Reading the interface of a minibinder against ribosomal protein uS17

The target is bacterial uS17, a protein of the small ribosomal subunit. Its binding site consists mostly of beta strands, with a little adjoining loop, and mixes hydrophobic and charged side chains. All structures and binding effects described here are predicted by computation, not measured at the bench.

Target sequence: MTEANTETGSSATEAATAGRGRRQVKVGTVISDKMDKTVVVSVEKPVMHRLYHRMMKRSSKFVAHDENNECREGDVVSLVSSRPLSKRKRWRVQEVLQRAEG

The binder has 91 residues and lays two helices against the site.

Starting sequence: SGPHAAEIRRLKRQVERLARQNEVRVRRVLRLTSDWQRKLLATRGGNAREERRRIYRNYWRKRDVIYRQAGRTVDRIMALQARIARLEAQQ

Computed backbone of the complex, before any changes:
Amino acid sequence: MTEANTETGSSATEAATAGRGRRQVKVGTVISDKMDKTVVVSVEKPVMHRLYHRMMKRSSKFVAHDENNECREGDVVSLVSSRPLSKRKRWRVQEVLQRAEG
Amino acid sequence: SGPHAAEIRRLKRQVERLARQNEVRVRRVLRLTSDWQRKLLATRGGNAREERRRIYRNYWRKRDVIYRQAGRTVDRIMALQARIARLEAQQ
Repeated sequence: MTEANTETGSSATEAATAGRGRRQVKVGTVISDKMDKTVVVSVEKPVMHRLYHRMMKRSSKFVAHDENNECREGDVVSLVSSRPLSKRKRWRVQEVLQRAEG
Repeated sequence: SGPHAAEIRRLKRQVERLARQNEVRVRRVLRLTSDWQRKLLATRGGNAREERRRIYRNYWRKRDVIYRQAGRTVDRIMALQARIARLEAQQ
């Protein structure tokens, strides 16, 4: 009865959840590709430094599965969420969006 | 109070105005990022790989413009702050 979330403009949300579960995508730069089928990806977001009024980048590191060992340091990749493959490996490489050798 | 007090106040107001512009730019990038992530998740079909790359390139271009604008604004703020510091040292 109270399950009526009355967000009537949710057709875009409906499309986003069509596959059931909440899929998430992150995009970042590979900073380590030295492990077998595993890469470390740095994902940035903008923040404002209040004292210096600078638009700064805050980086977070994510460990992702790279099944084909296709990623190299400096590549820009998309990551999709997956079930935990290990303690820290909750992401897998979806594709390389841009190669470092550019 | 001091021989430059009015000028210092004027310059500080200008710094505040410029800082607010960069606060707006942070919000614009966050919205751009949110919109882009929704597009990446929604992209399906036989051309999905190429479409996601196109979406990424367009997002990156727009984000880069905003970052460059923000950088120029910081340069202006720093110049004004240096001028304020010199005037305060003369008081």

Each mutant is built on and compared with the template, meaning the best design so far.

1. The binder receives Arg63Thr in helix 2, where the arginine forms a salt bridge with target Glu44 but also lies near the positive Lys57. The predicted outcome for binding is no change. Threonine makes no lasting target contact, so losing an attraction and a repulsion together may roughly cancel out. The starting design remains the template.

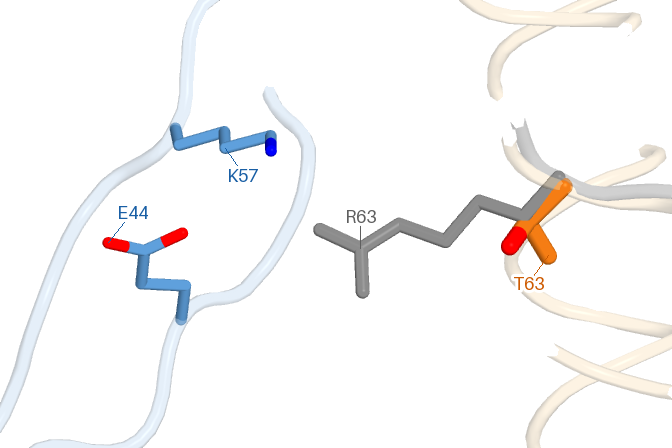
Arg63Thr, with the old side chain in gray, the new one in orange, and target Glu44 and Lys57 in blue. The close-ups each come from a single predicted structure, whose polar contacts are dashed; the description keeps to bonds found in a majority of the models.

2. Leu40Phe alters a helix 1 residue resting on target Val25, while Ile66Glu alters a helix 2 residue with no stable target partner. The mutant's computed affinity is maintained. Phe40 extends to target Ser78 and Leu97 as well as Val25, and Glu66 only grazes Met55. Extra contact does not necessarily add affinity, and neither substitution is kept.

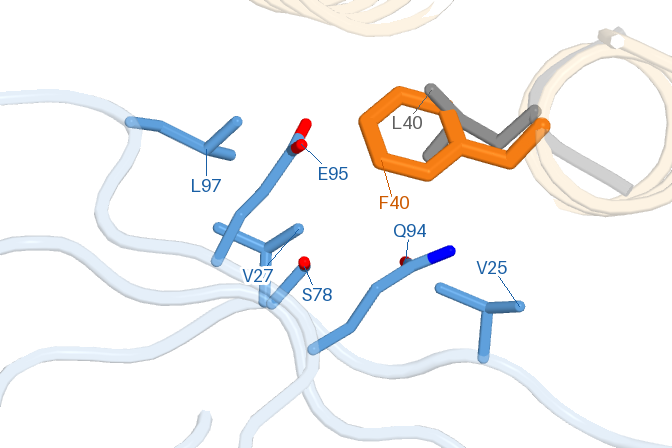
Leu40Phe among target Val25, Val27, Ser78 and Leu97.

3. Val74Asn replaces a helix 2 valine that lies against target Arg54. It is predicted to be strongly favorable for binding. Asn74 keeps that contact and hydrogen-bonds to the backbone of target Met55. Elsewhere, binder Gln37 and Gln81 gain hydrogen bonds to the target backbone at Val25 and Tyr52, respectively. The asparagine amide probably satisfies an exposed backbone group on the strand, which valine's hydrocarbon side chain cannot do. This mutant becomes the template.

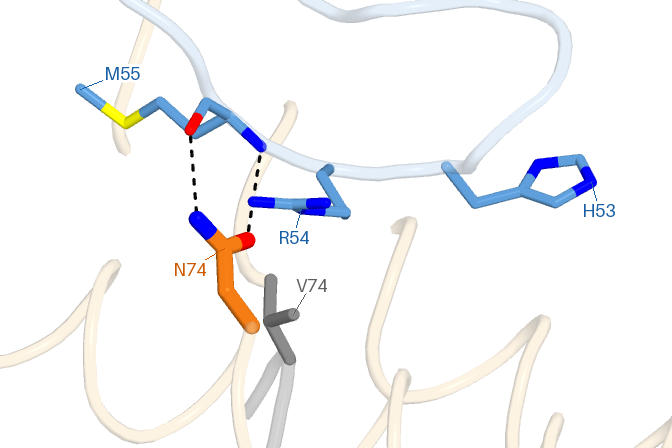
Val74Asn beside target His53, Arg54 and Met55.

4. Arg44Lys changes a binder loop residue that has no persistent contact with the target. Compared with the template, it is predicted to preserve affinity. Lysine also finds no partner and carries the same charge, so the interface probably feels little difference. Arg44 stays.

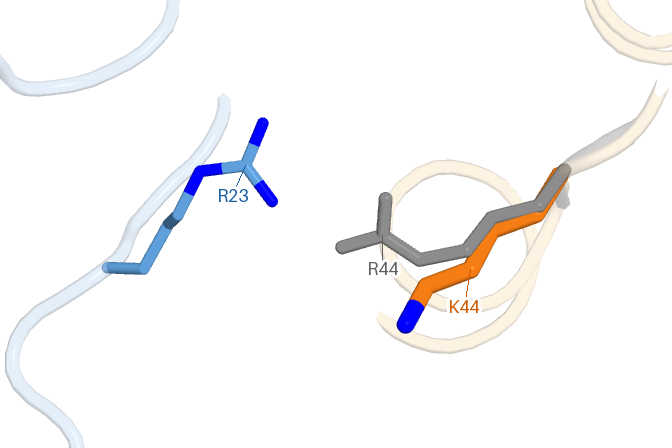
Arg44Lys, shown with target Arg23.

5. Gln14Glu puts a negative charge on helix 1, at a position away from the target. My reading of the prediction is that there is probably no real difference. The glutamate is likewise out of reach, which likely explains the result, and the template is unchanged.

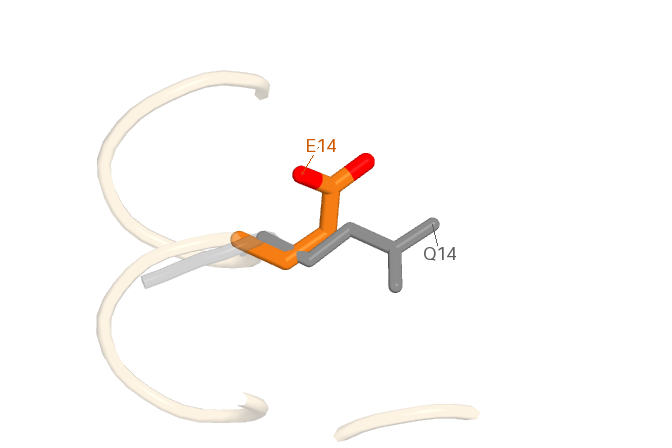
Gln14Glu, with no target residue near enough to draw.

6. Asn22Tyr and Arg52Asn come together. Asn22 in helix 1 nestles against target Met48 and Met55, and Arg52 in helix 2 forms a salt bridge with target Glu95. The computed verdict is a severely impaired binder. The mutant cannot be placed reliably on the target, so its contacts are unknown. A bulky tyrosine may crowd the methionines, and a short, neutral asparagine cannot supply the salt bridge, but either or both could be responsible. Both are discarded.

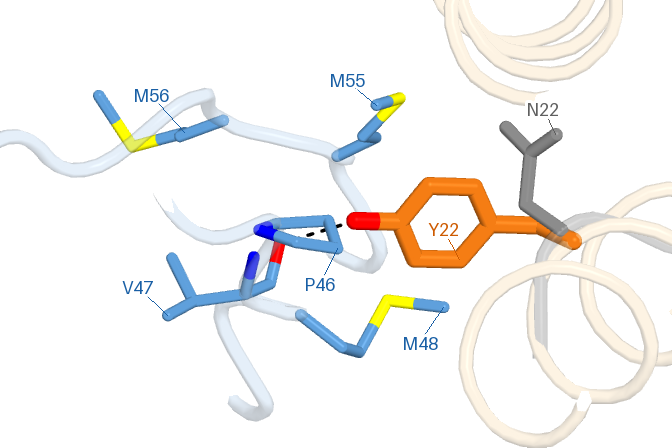
Asn22Tyr, shown with target Pro46, Val47, Met48 and Met55.

7. The binder receives Met78Tyr in helix 2, where the methionine leans on target Arg54. The expected outcome for binding is no change. Tyrosine meets the same arginine, suggesting that a ring and a flexible chain serve about equally here. The template keeps Met78.

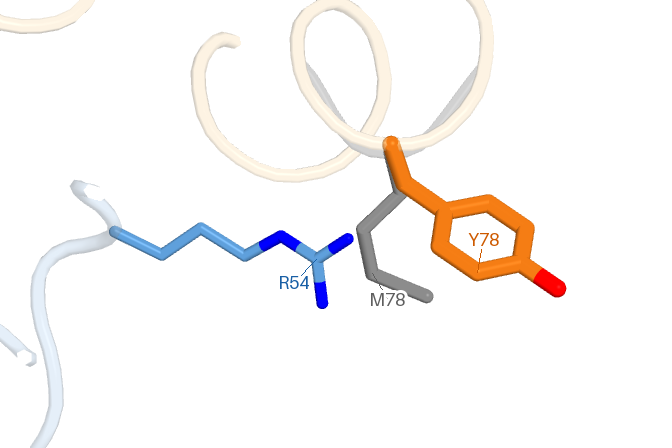
Met78Tyr next to target Arg54.

8. Tyr56Phe removes the hydroxyl from a helix 2 ring that sits on target Val27, Val76 and Leu97. The mutant's predicted affinity increases. Phenylalanine covers the same residues, while binder Trp60 gains contact with target Val27 and Val76. A less polar ring may suit this hydrophobic patch, though its own partners are unchanged, so the benefit could depend on how neighboring side chains settle. Phe56 joins the template.

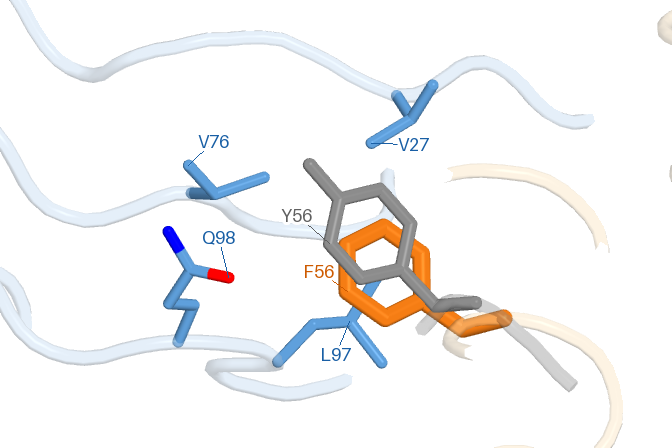
Tyr56Phe against target Val27, Val76, Leu97 and Gln98.

9. Ala19Gln in helix 1 is paired with Arg49Tyr in helix 2. The alanine touches target His53, and the arginine just brushes target Glu95. The pair is modelled as unfavorable for binding. Gln19 still meets His53 and Tyr49 rests on Glu95, but binder Arg53 loses its salt bridge to Glu95 and its hydrogen bond to the target's Val96 backbone. Disturbing this polar network is a plausible cause, although neither substitution is tested alone. Neither is kept.

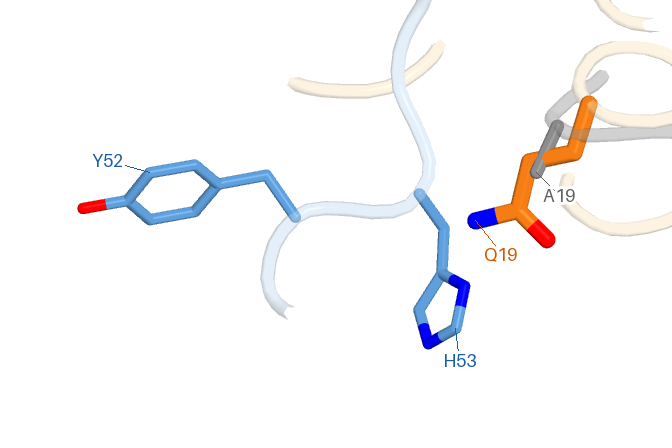
Ala19Gln near target Tyr52 and His53.

10. Phe56Tyr and Met78Gln both fall in helix 2, where Phe56 covers target Val27, Val76 and Leu97, and Met78 touches target Arg54. Compared with the template, the pair is predicted to reduce affinity. The new side chains keep those partners, yet binder Trp36 loses target Val25 and Lys26, and binder Arg53 loses its salt bridge to Glu95. Added polarity or these indirect shifts may be the cost, which cannot be assigned to either substitution. The template stands.

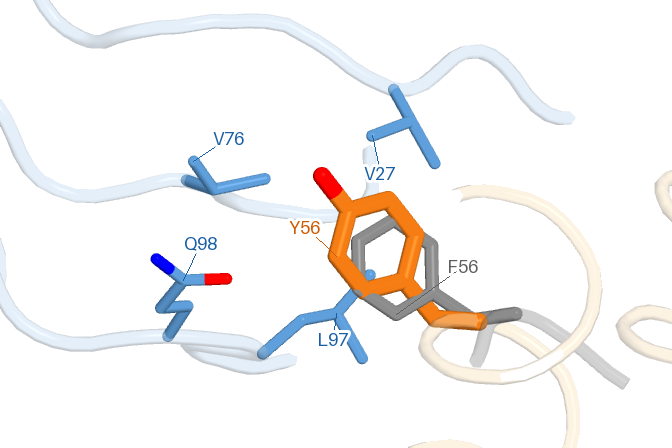
Phe56Tyr with target Val27, Val76, Leu97 and Gln98.

11. Trp36Leu and Gln37Glu change neighbors in helix 1. The tryptophan spans target Val25, Lys26 and Val27, while the glutamine touches Val25 and hydrogen-bonds to its backbone. I read the prediction as a probable gain in affinity. Leu36 retains only Val27, and Glu37 touches Val25 without the hydrogen bond, so the local contacts do not explain the gain. Helix 2 may seat better, since binder Arg49, Arg53 and Arg63 pick up target Glu95, Leu97 and Glu44, respectively. Both substitutions enter the template, their separate contributions unknown.

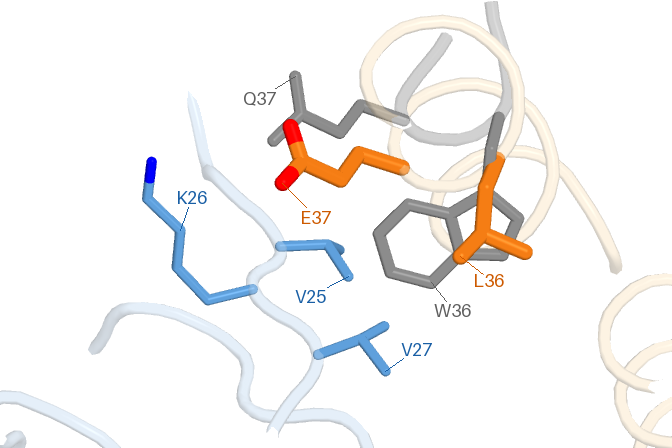
Trp36Leu and Gln37Glu alongside target Val25, Lys26 and Val27.

12. Ile77Asp replaces a helix 2 isoleucine lying against target Arg54. The computed verdict is an equivalent binder. Aspartate adds a salt bridge to that arginine, while binder Gln81 loses its hydrogen bond to the target's Tyr52 backbone. That loss, or the cost of stripping water from the charges, may offset the new attraction. Ile77 stays.

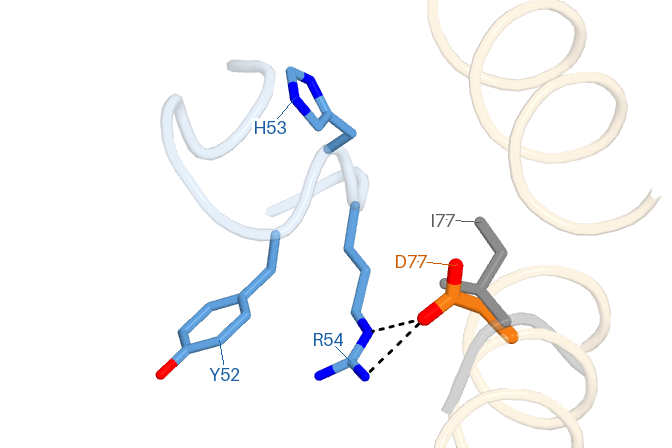
Ile77Asp beside target Tyr52, His53 and Arg54.

13. The binder receives Phe56Tyr on its own, at a helix 2 ring now contacting target Val27, Val76, Leu97 and Gln98. The predicted outcome for binding is no change. Tyrosine keeps all these partners, while binder Arg49 gains a salt bridge to target Glu95 and binder Arg63 loses its bridge to Glu44. Set beside mutant 8, this suggests that phenylalanine's advantage depends on context, here the changed binder positions 36 and 37. The template retains Phe56.

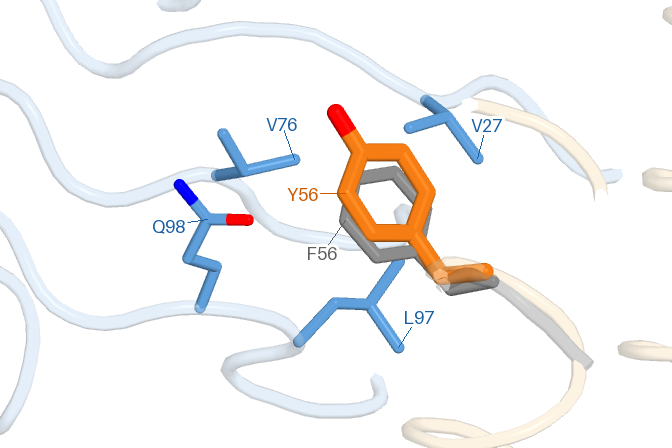
Phe56Tyr amid target Val27, Val76, Leu97 and Gln98.

14. Thr33Ile alters a helix 1 residue with no settled target contact. The mutant's modelled affinity is maintained. Isoleucine reaches target Lys45, as does binder Leu30, while binder Tyr67 loses target Pro46. Contact with a flexible lysine may be worth little, and the substitution is not carried forward.

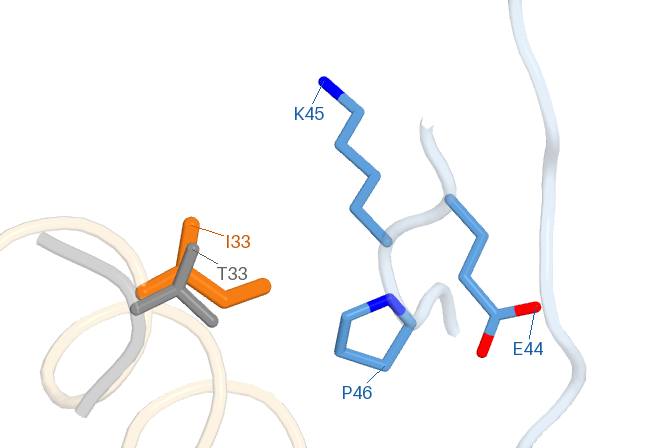
Thr33Ile near target Glu44, Lys45 and Pro46.

15. Met78Arg puts a positive charge where the helix 2 methionine rests on target Arg54. It is predicted to be neutral for binding. The two like charges now lie close together, but their flexibility and screening by water may soften the repulsion. As with tyrosine, the position appears tolerant, and Met78 stays.

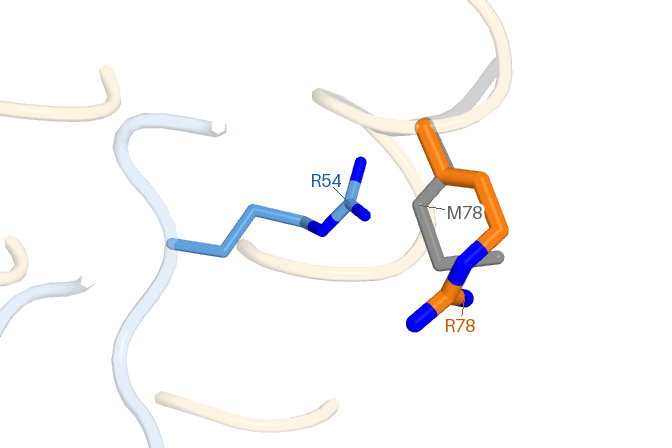
Met78Arg next to target Arg54.

16. Leu30Ile changes the branching of a helix 1 side chain that sits on target Pro46. Compared with the template, it is predicted to preserve affinity. Isoleucine still meets the proline, although binder Tyr67 no longer does. The two isomers probably offer a similar hydrophobic surface, and Leu30 is retained.

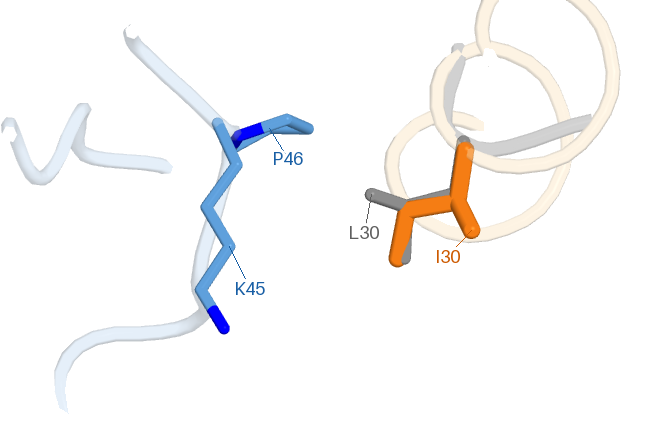
Leu30Ile beside target Lys45 and Pro46.

The best design overall is mutant 11, which carries Trp36Leu, Gln37Glu, Tyr56Phe and Val74Asn. It is predicted to bind far better than the starting design, and its interface is modelled with confidence.

Final sequence: SGPHAAEIRRLKRQVERLARQNEVRVRRVLRLTSDLERKLLATRGGNAREERRRIFRNYWRKRDVIYRQAGRTNDRIMALQARIARLEAQQ

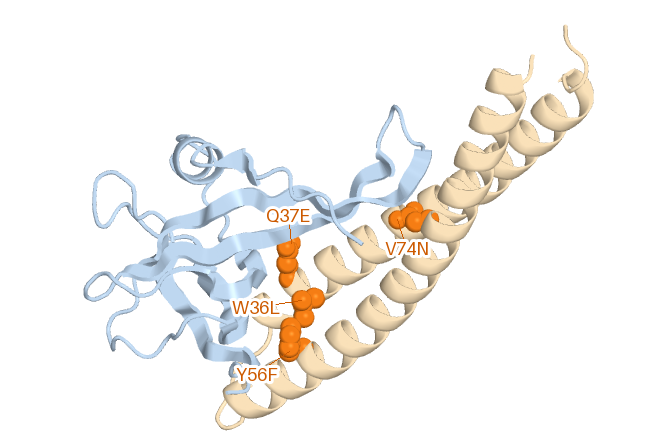
The whole final complex, with the target in pale blue, the binder in pale orange, and side chains that differ from the start as orange spheres.

For this target, the predictions most clearly favor asparagine at binder position 74, where it can hydrogen-bond to the target's Met55 backbone. They also favor a binder that covers the hydrophobic patches. An aromatic ring at position 56 lies over target Val27, Val76 and Leu97, with phenylalanine matching or beating tyrosine. Binder Val26, Leu30 and Tyr67 cover the region around target Pro46, Met48 and Met55, while Leu36 and Glu37 are favored as a pair beside target Val25 and Val27.

The predictions also favor keeping the binder's compact Asn22 against the methionines, and its Arg52 and Arg53 beside target Glu95. They argue against combining bulk at position 22 with the loss of Arg52, and against the pairs Ala19Gln with Arg49Tyr and Phe56Tyr with Met78Gln, both of which cost Arg53 its salt bridge. Binder positions 14, 30, 33, 44, 63, 77 and 78 tolerate the single substitutions tried, and an added contact or salt bridge there brings no predicted gain.